Researcher: The target is a dinitrogenase iron-molybdenum cofactor biosynthesis domain-containing protein from Nitrososphaerota.

Target sequence: MKDEILIDYVRIAVASDGKKGLEDVVSHVFGRAKTFTIIEIEDDHVKEVKVIENPGIKYRYGCGPIAVKTLVDLGVNVVIASEFGPSVSTILEQHGIKRHKSRSGLKIKDALKEFLTSSST

Starting minibinder: SNTAMGRAVARLRRRQRREIDASPWTRHMPRAARRRLLRSVMRDLLGAFLELNGVEFEEEENLSWEDLADEAEELEPGGEKFEEFPADHLPQ

This is the structural model for those sequences.
Amino acid sequence: MKDEILIDYVRIAVASDGKKGLEDVVSHVFGRAKTFTIIEIEDDHVKEVKVIENPGIKYRYGCGPIAVKTLVDLGVNVVIASEFGPSVSTILEQHGIKRHKSRSGLKIKDALKEFLTSSST
Amino acid sequence: SNTAMGRAVARLRRRQRREIDASPWTRHMPRAARRRLLRSVMRDLLGAFLELNGVEFEEEENLSWEDLADEAEELEPGGEKFEEFPADHLPQ
């Protein structure tokens, strides 16, 4: 009899600059990304992909905190980006959001695969 | 400052300092680096508060957290959301 596996549910935000979903690429910097590609994982499968605009992008001082607030409100557990500023890193950590550093220009589907294999979930 | 806003800013700074000093990610940083981080976090949080309250800044401005705190104290008493802004929550 196969053991019942608890649902492994995680919501991942990837810093991106377009709206191509998994075919998009990882953006350079978290706080200045034009979009976030939101990926819902359930039982190690992609259940949903949606793209939102980063509401923080237009702000001079509040870009980082407003981006983080947006992801907190969406229930995001993990953020994937190429770079995280130290202030944003501090704020993300205070909200218990895991940061996963990836490479700029890598396709999101590949960055996601790397994250999932590195976390051994 | 002895204003309600000035006290709220002081509470925010003390909370952020405690969290930076206690966090596994930052507590082992040199003291000078933790101070620089505190300044940066305060600047970002106060800036977000002001910008969400409709304050606009010129592109060439490079304000410190102290400058932003002074701007925040100039808002009317009971300005939106700041007294409801715990140190671990982002601006509304």

Modeller: Every structure and outcome here is a computed prediction, with no laboratory measurement behind it.

Researcher: What does L90I do to the binder?

Modeller: It ranks about level with the starting design, which remains our reference, the best design so far. L90 sits in a loop and only grazes the target's H95, and isoleucine finds no lasting contact. Elsewhere, the binder's W25 loses its hydrogen bond to target E93 but gains contact with target S89.

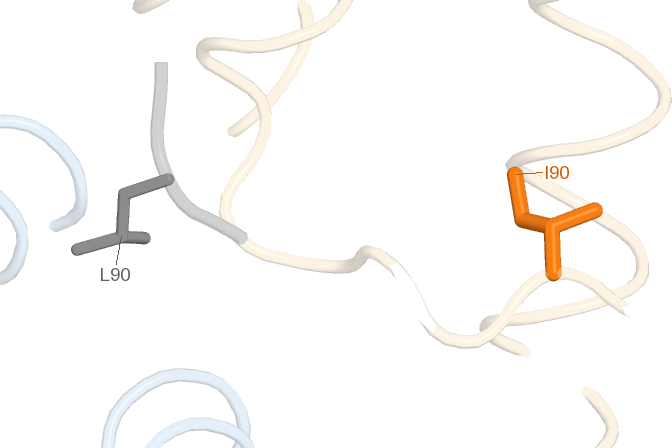
L90I, with the old side chain gray and the new one orange; target residues, blue in these close-ups, are too distant to appear. In every panel, a dashed line is a polar contact in that particular model; the description keeps to bonds found in a majority of the models.

Researcher: And N62R, in another loop?

Modeller: That design is far less likely to bind, by the model. N62 only brushes the target's R60 and Y61, yet with arginine there is no reliable placement of the binder. A positive charge near R60 may be unwelcome, or the change may disturb a loop whose backbone hydrogen-bonds to both target residues.

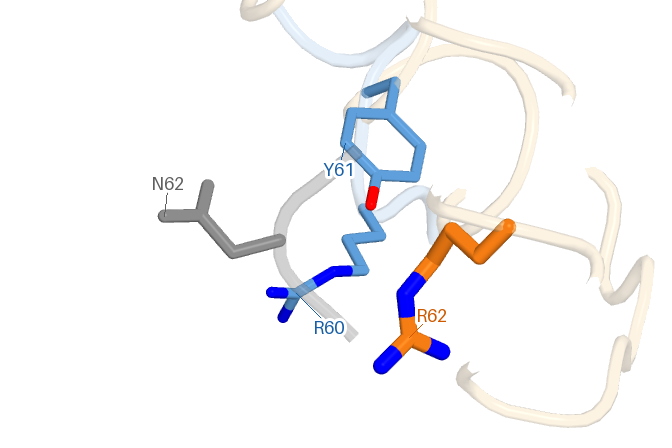
N62R, shown with target R60 and Y61.

Researcher: What about D44A, in the second helix?

Modeller: It ranks much worse. D44 lies against the target's P65 and hydrogen-bonds to its S87, and the alanine design has no trustworthy bound structure. Alanine is short and nonpolar, so it presumably gives up both reach and a polar partner for the serine.

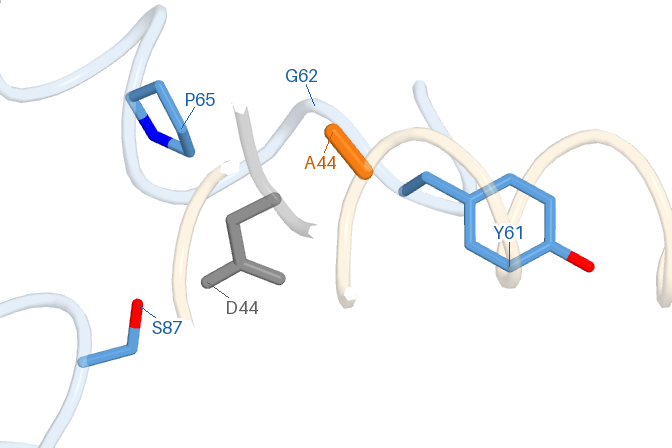
D44A, shown with target Y61, G62, P65 and S87.

Researcher: How does W25R fare?

Modeller: It is expected to help, and becomes the reference. Tryptophan in this loop rests against the target's E93 and hydrogen-bonds to it. Arginine forms a salt bridge with E93, hydrogen-bonds to target T90 and leans on target S89. Its long, charged side chain seems to suit this polar stretch of helix, despite the target's positive R99 nearby.

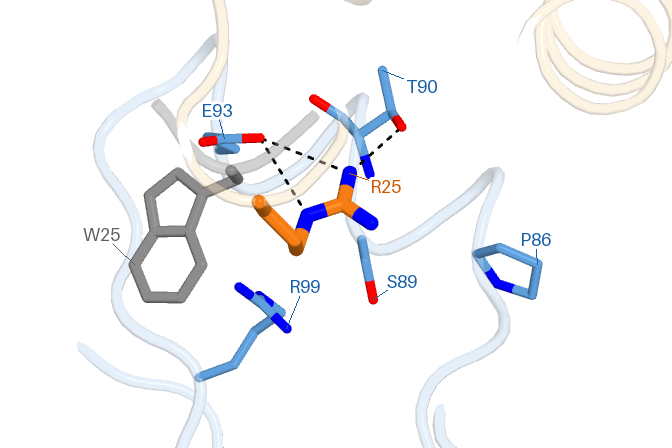
W25R, shown with target P86, S89, T90, E93 and R99.

Researcher: With R25 in place, what does A22S do?

Modeller: The ranking hardly moves, so it is not kept. Neither side chain at this first-helix position stays in touch with the target, leaving the new hydroxyl without a partner there.

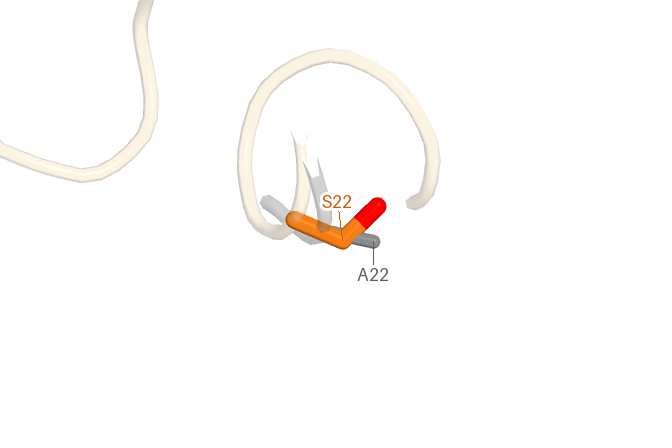
A22S, with no target residue near enough to draw.

Researcher: And S40A, in the second helix?

Modeller: No real difference is predicted, and the reference stands. Serine and alanine both just skim the target's S87, which suggests the hydroxyl contributes little in this design.

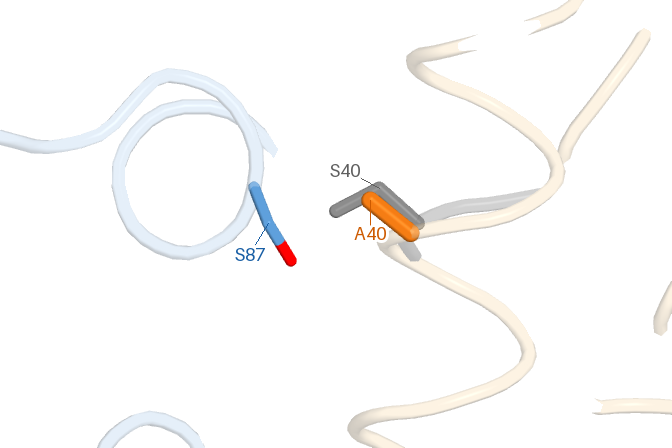
S40A, shown with target S87.

Researcher: What happens with R17A?

Modeller: The design is about as likely to bind as the reference, by the model, and is set aside. R17, in the first helix, has no consistent contact with the target, and neither does alanine, so the interface appears not to need that charge.

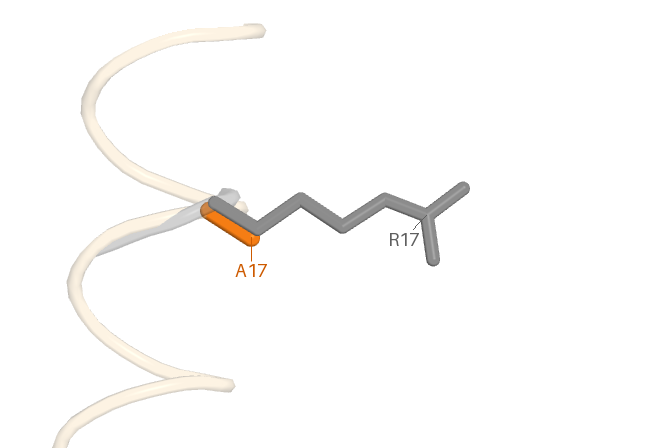
R17A, with no target residue within drawing range.

Researcher: What about E19Q, in the same helix?

Modeller: It ranks much the same and is not carried forward. Glutamate lies against the target's Q94, and glutamine keeps that contact while adding a hydrogen bond through its amide. An extra hydrogen bond need not pay, perhaps because water serves such polar groups about as well.

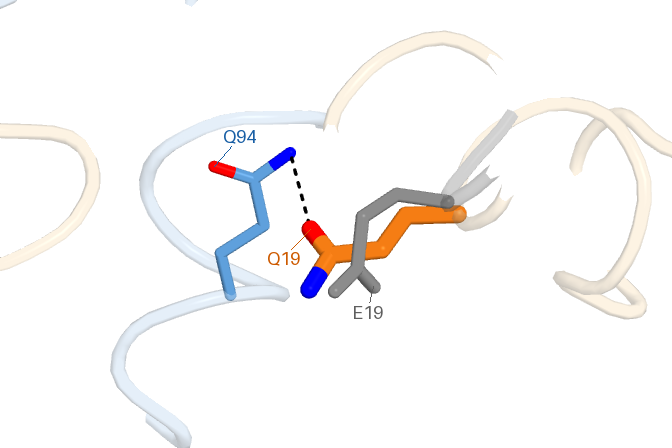
E19Q, shown with target Q94.

Researcher: How does A48K do?

Modeller: It is expected to hurt badly. A48, in the second helix, nestles against the target's G62, P65 and I66, and with lysine the model cannot settle on a bound arrangement. The likely reason is that this close, largely nonpolar fit leaves no room for a long, charged side chain.

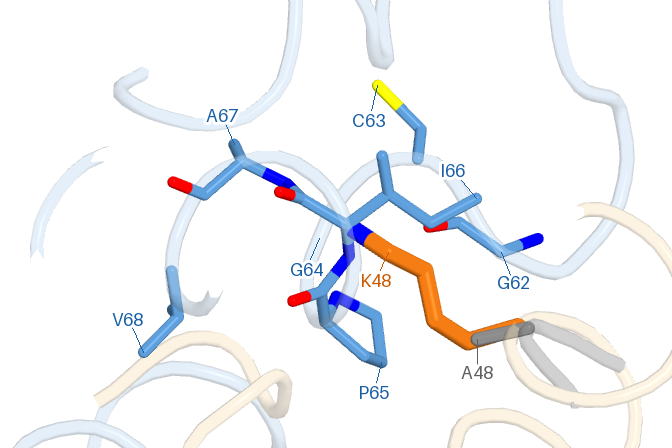
A48K, shown with target residues G62 through V68.

Researcher: And L90H?

Modeller: It is expected neither to help nor to hurt, so the reference stays. Neither leucine nor histidine holds a contact with the target here. Together with the isoleucine result, that suggests a tolerant loop position.

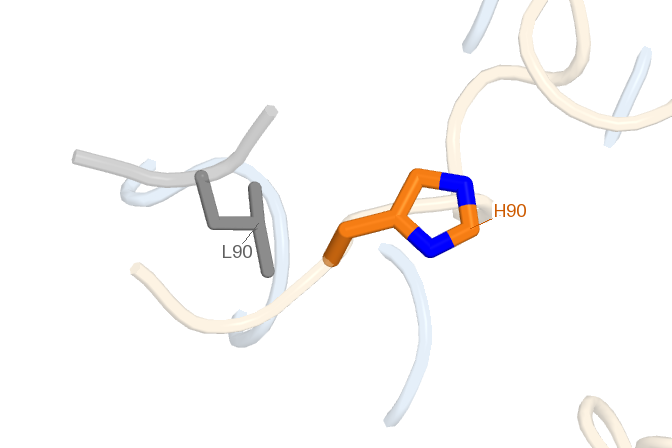
L90H, with no target residue close enough to show.

Researcher: What does L45I do in the second helix?

Modeller: It comes out roughly even and is not adopted. Leucine presses against the target's P65 and I91, whereas isoleucine, which branches nearer the backbone, only just reaches them. The patch appears to tolerate a looser hydrophobic fit.

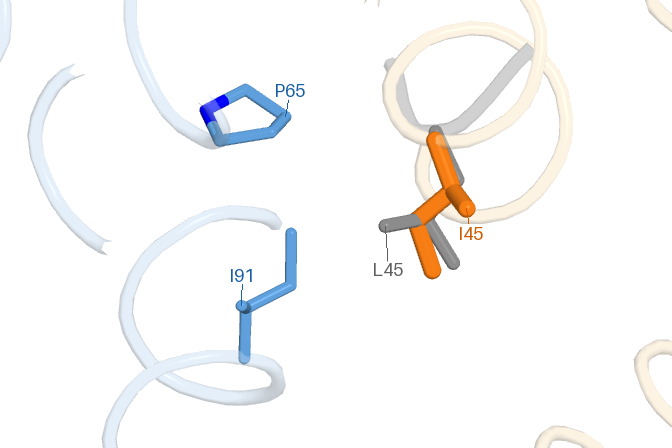
L45I, shown with target P65 and I91.

Researcher: What about D44W?

Modeller: By the model, the design is much less likely to bind. Aspartate's contacts with target P65 and S87 give way to a complex too uncertain to interpret. Since alanine also fares badly, simply filling the space does not seem enough, and the broad indole may fit poorly.

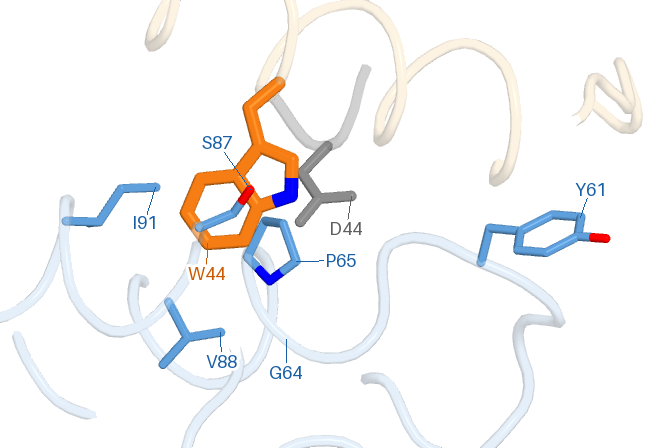
D44W, shown with target Y61, G64, P65, S87, V88 and I91.

Researcher: And P86L, in the binder's fourth helix?

Modeller: It ranks far better and becomes the reference, joining W25R. The binder's proline touches target K69, while leucine has no stable target contact, so its own contacts do not explain the gain. Elsewhere, binder H89 now lies against K69, and binder E51 and F57 against target R60, while binder A48 and L63 lose their packing with target G62 and Y61, respectively. Replacing proline, which constrains the backbone, may let the binder's tail settle differently.

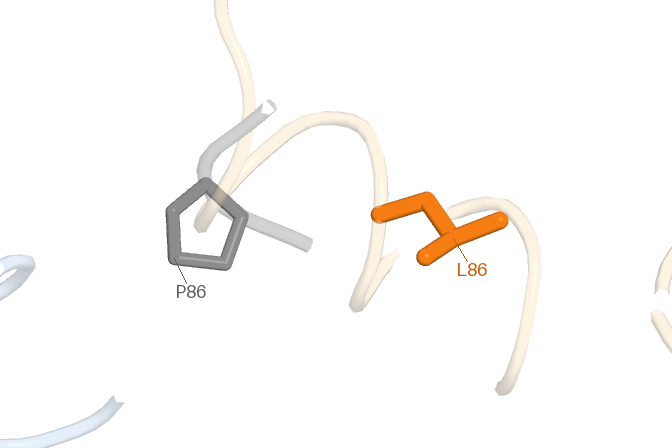
P86L, with no target residue near enough to draw.

Researcher: On that background, what does R25Y do?

Modeller: The ranking is essentially unchanged, and arginine stays. Tyrosine still rests on the target's E93 but gives up the salt bridge, the hydrogen bond to target T90 and the contact with target S89. It also removes the like-charge pairing with target R99, which might compensate. The salt bridge therefore looks dispensable in this design.

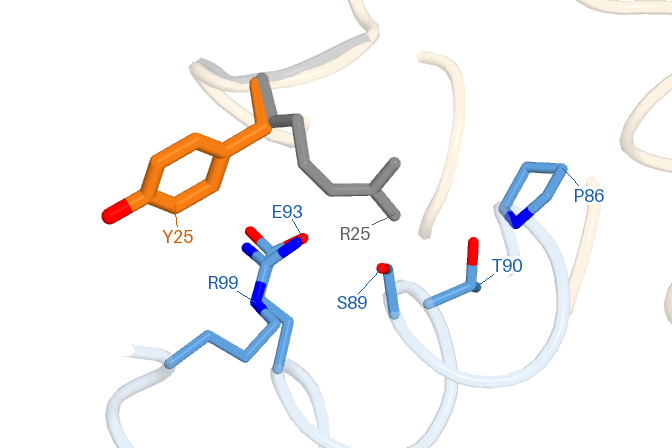
R25Y, shown with target P86, S89, T90, E93 and R99.

Researcher: How about P91V, in the binder's tail?

Modeller: It makes no appreciable predicted difference and is not kept. Proline lies against the target's Q94 and H95, and valine retains only H95, so the contact with Q94 seems to matter little here.

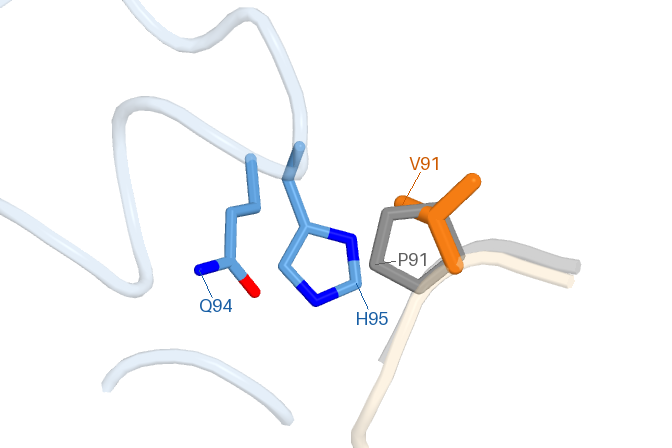
P91V, shown with target Q94 and H95.

Researcher: And D44Y?

Modeller: It ranks alongside the reference, which keeps aspartate. Tyrosine loses the hydrogen bond to target S87 but lies against target Y61, P65 and S87, and the binder's S40 now hydrogen-bonds to S87 instead. That rearrangement may make up for the loss, so neither a negative charge nor a small size looks essential. Tyrosine's narrower ring may fit where tryptophan's does not, though the comparison is imperfect because this design also carries P86L.

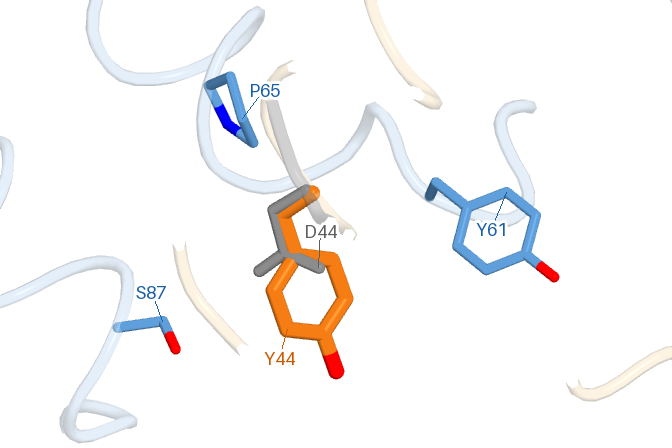
D44Y, shown with target Y61, P65 and S87.

Researcher: Which design is best overall?

Modeller: The one carrying W25R/P86L, which ranks far better than the start and has a confidently predicted interface.

Its sequence is: SNTAMGRAVARLRRRQRREIDASPRTRHMPRAARRRLLRSVMRDLLGAFLELNGVEFEEEENLSWEDLADEAEELEPGGEKFEEFLADHLPQ

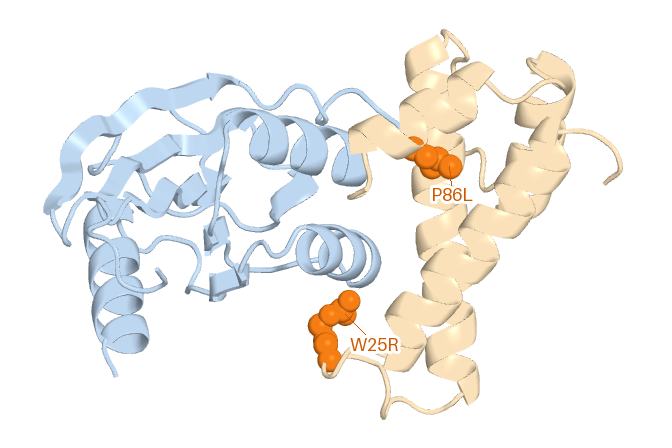
The final complex, with the target pale blue, the binder pale orange and the changed side chains as orange spheres.

Researcher: What does this target want from a binder?

Modeller: The predictions favor a helix laid across the target's P65, I66, S87 and I91. On the binder, that means a small residue at 48, leucine or isoleucine at 45, and aspartate or tyrosine at 44, both of which reach target P65 and S87.

On one side, the binder's E51 and the backbone of the following loop hydrogen-bond to the target around R60 and Y61. On the other, target E93 is met by binder position 25, where arginine is favored over tryptophan and tyrosine does about as well as arginine. Leucine is strongly favored over proline at binder position 86, apparently indirectly, while the changes at binder positions 17, 19, 22, 40, 90 and 91 matter little.

The predictions argue against lysine at binder position 48, alanine or tryptophan at 44, and arginine at 62, beside the target's own R60.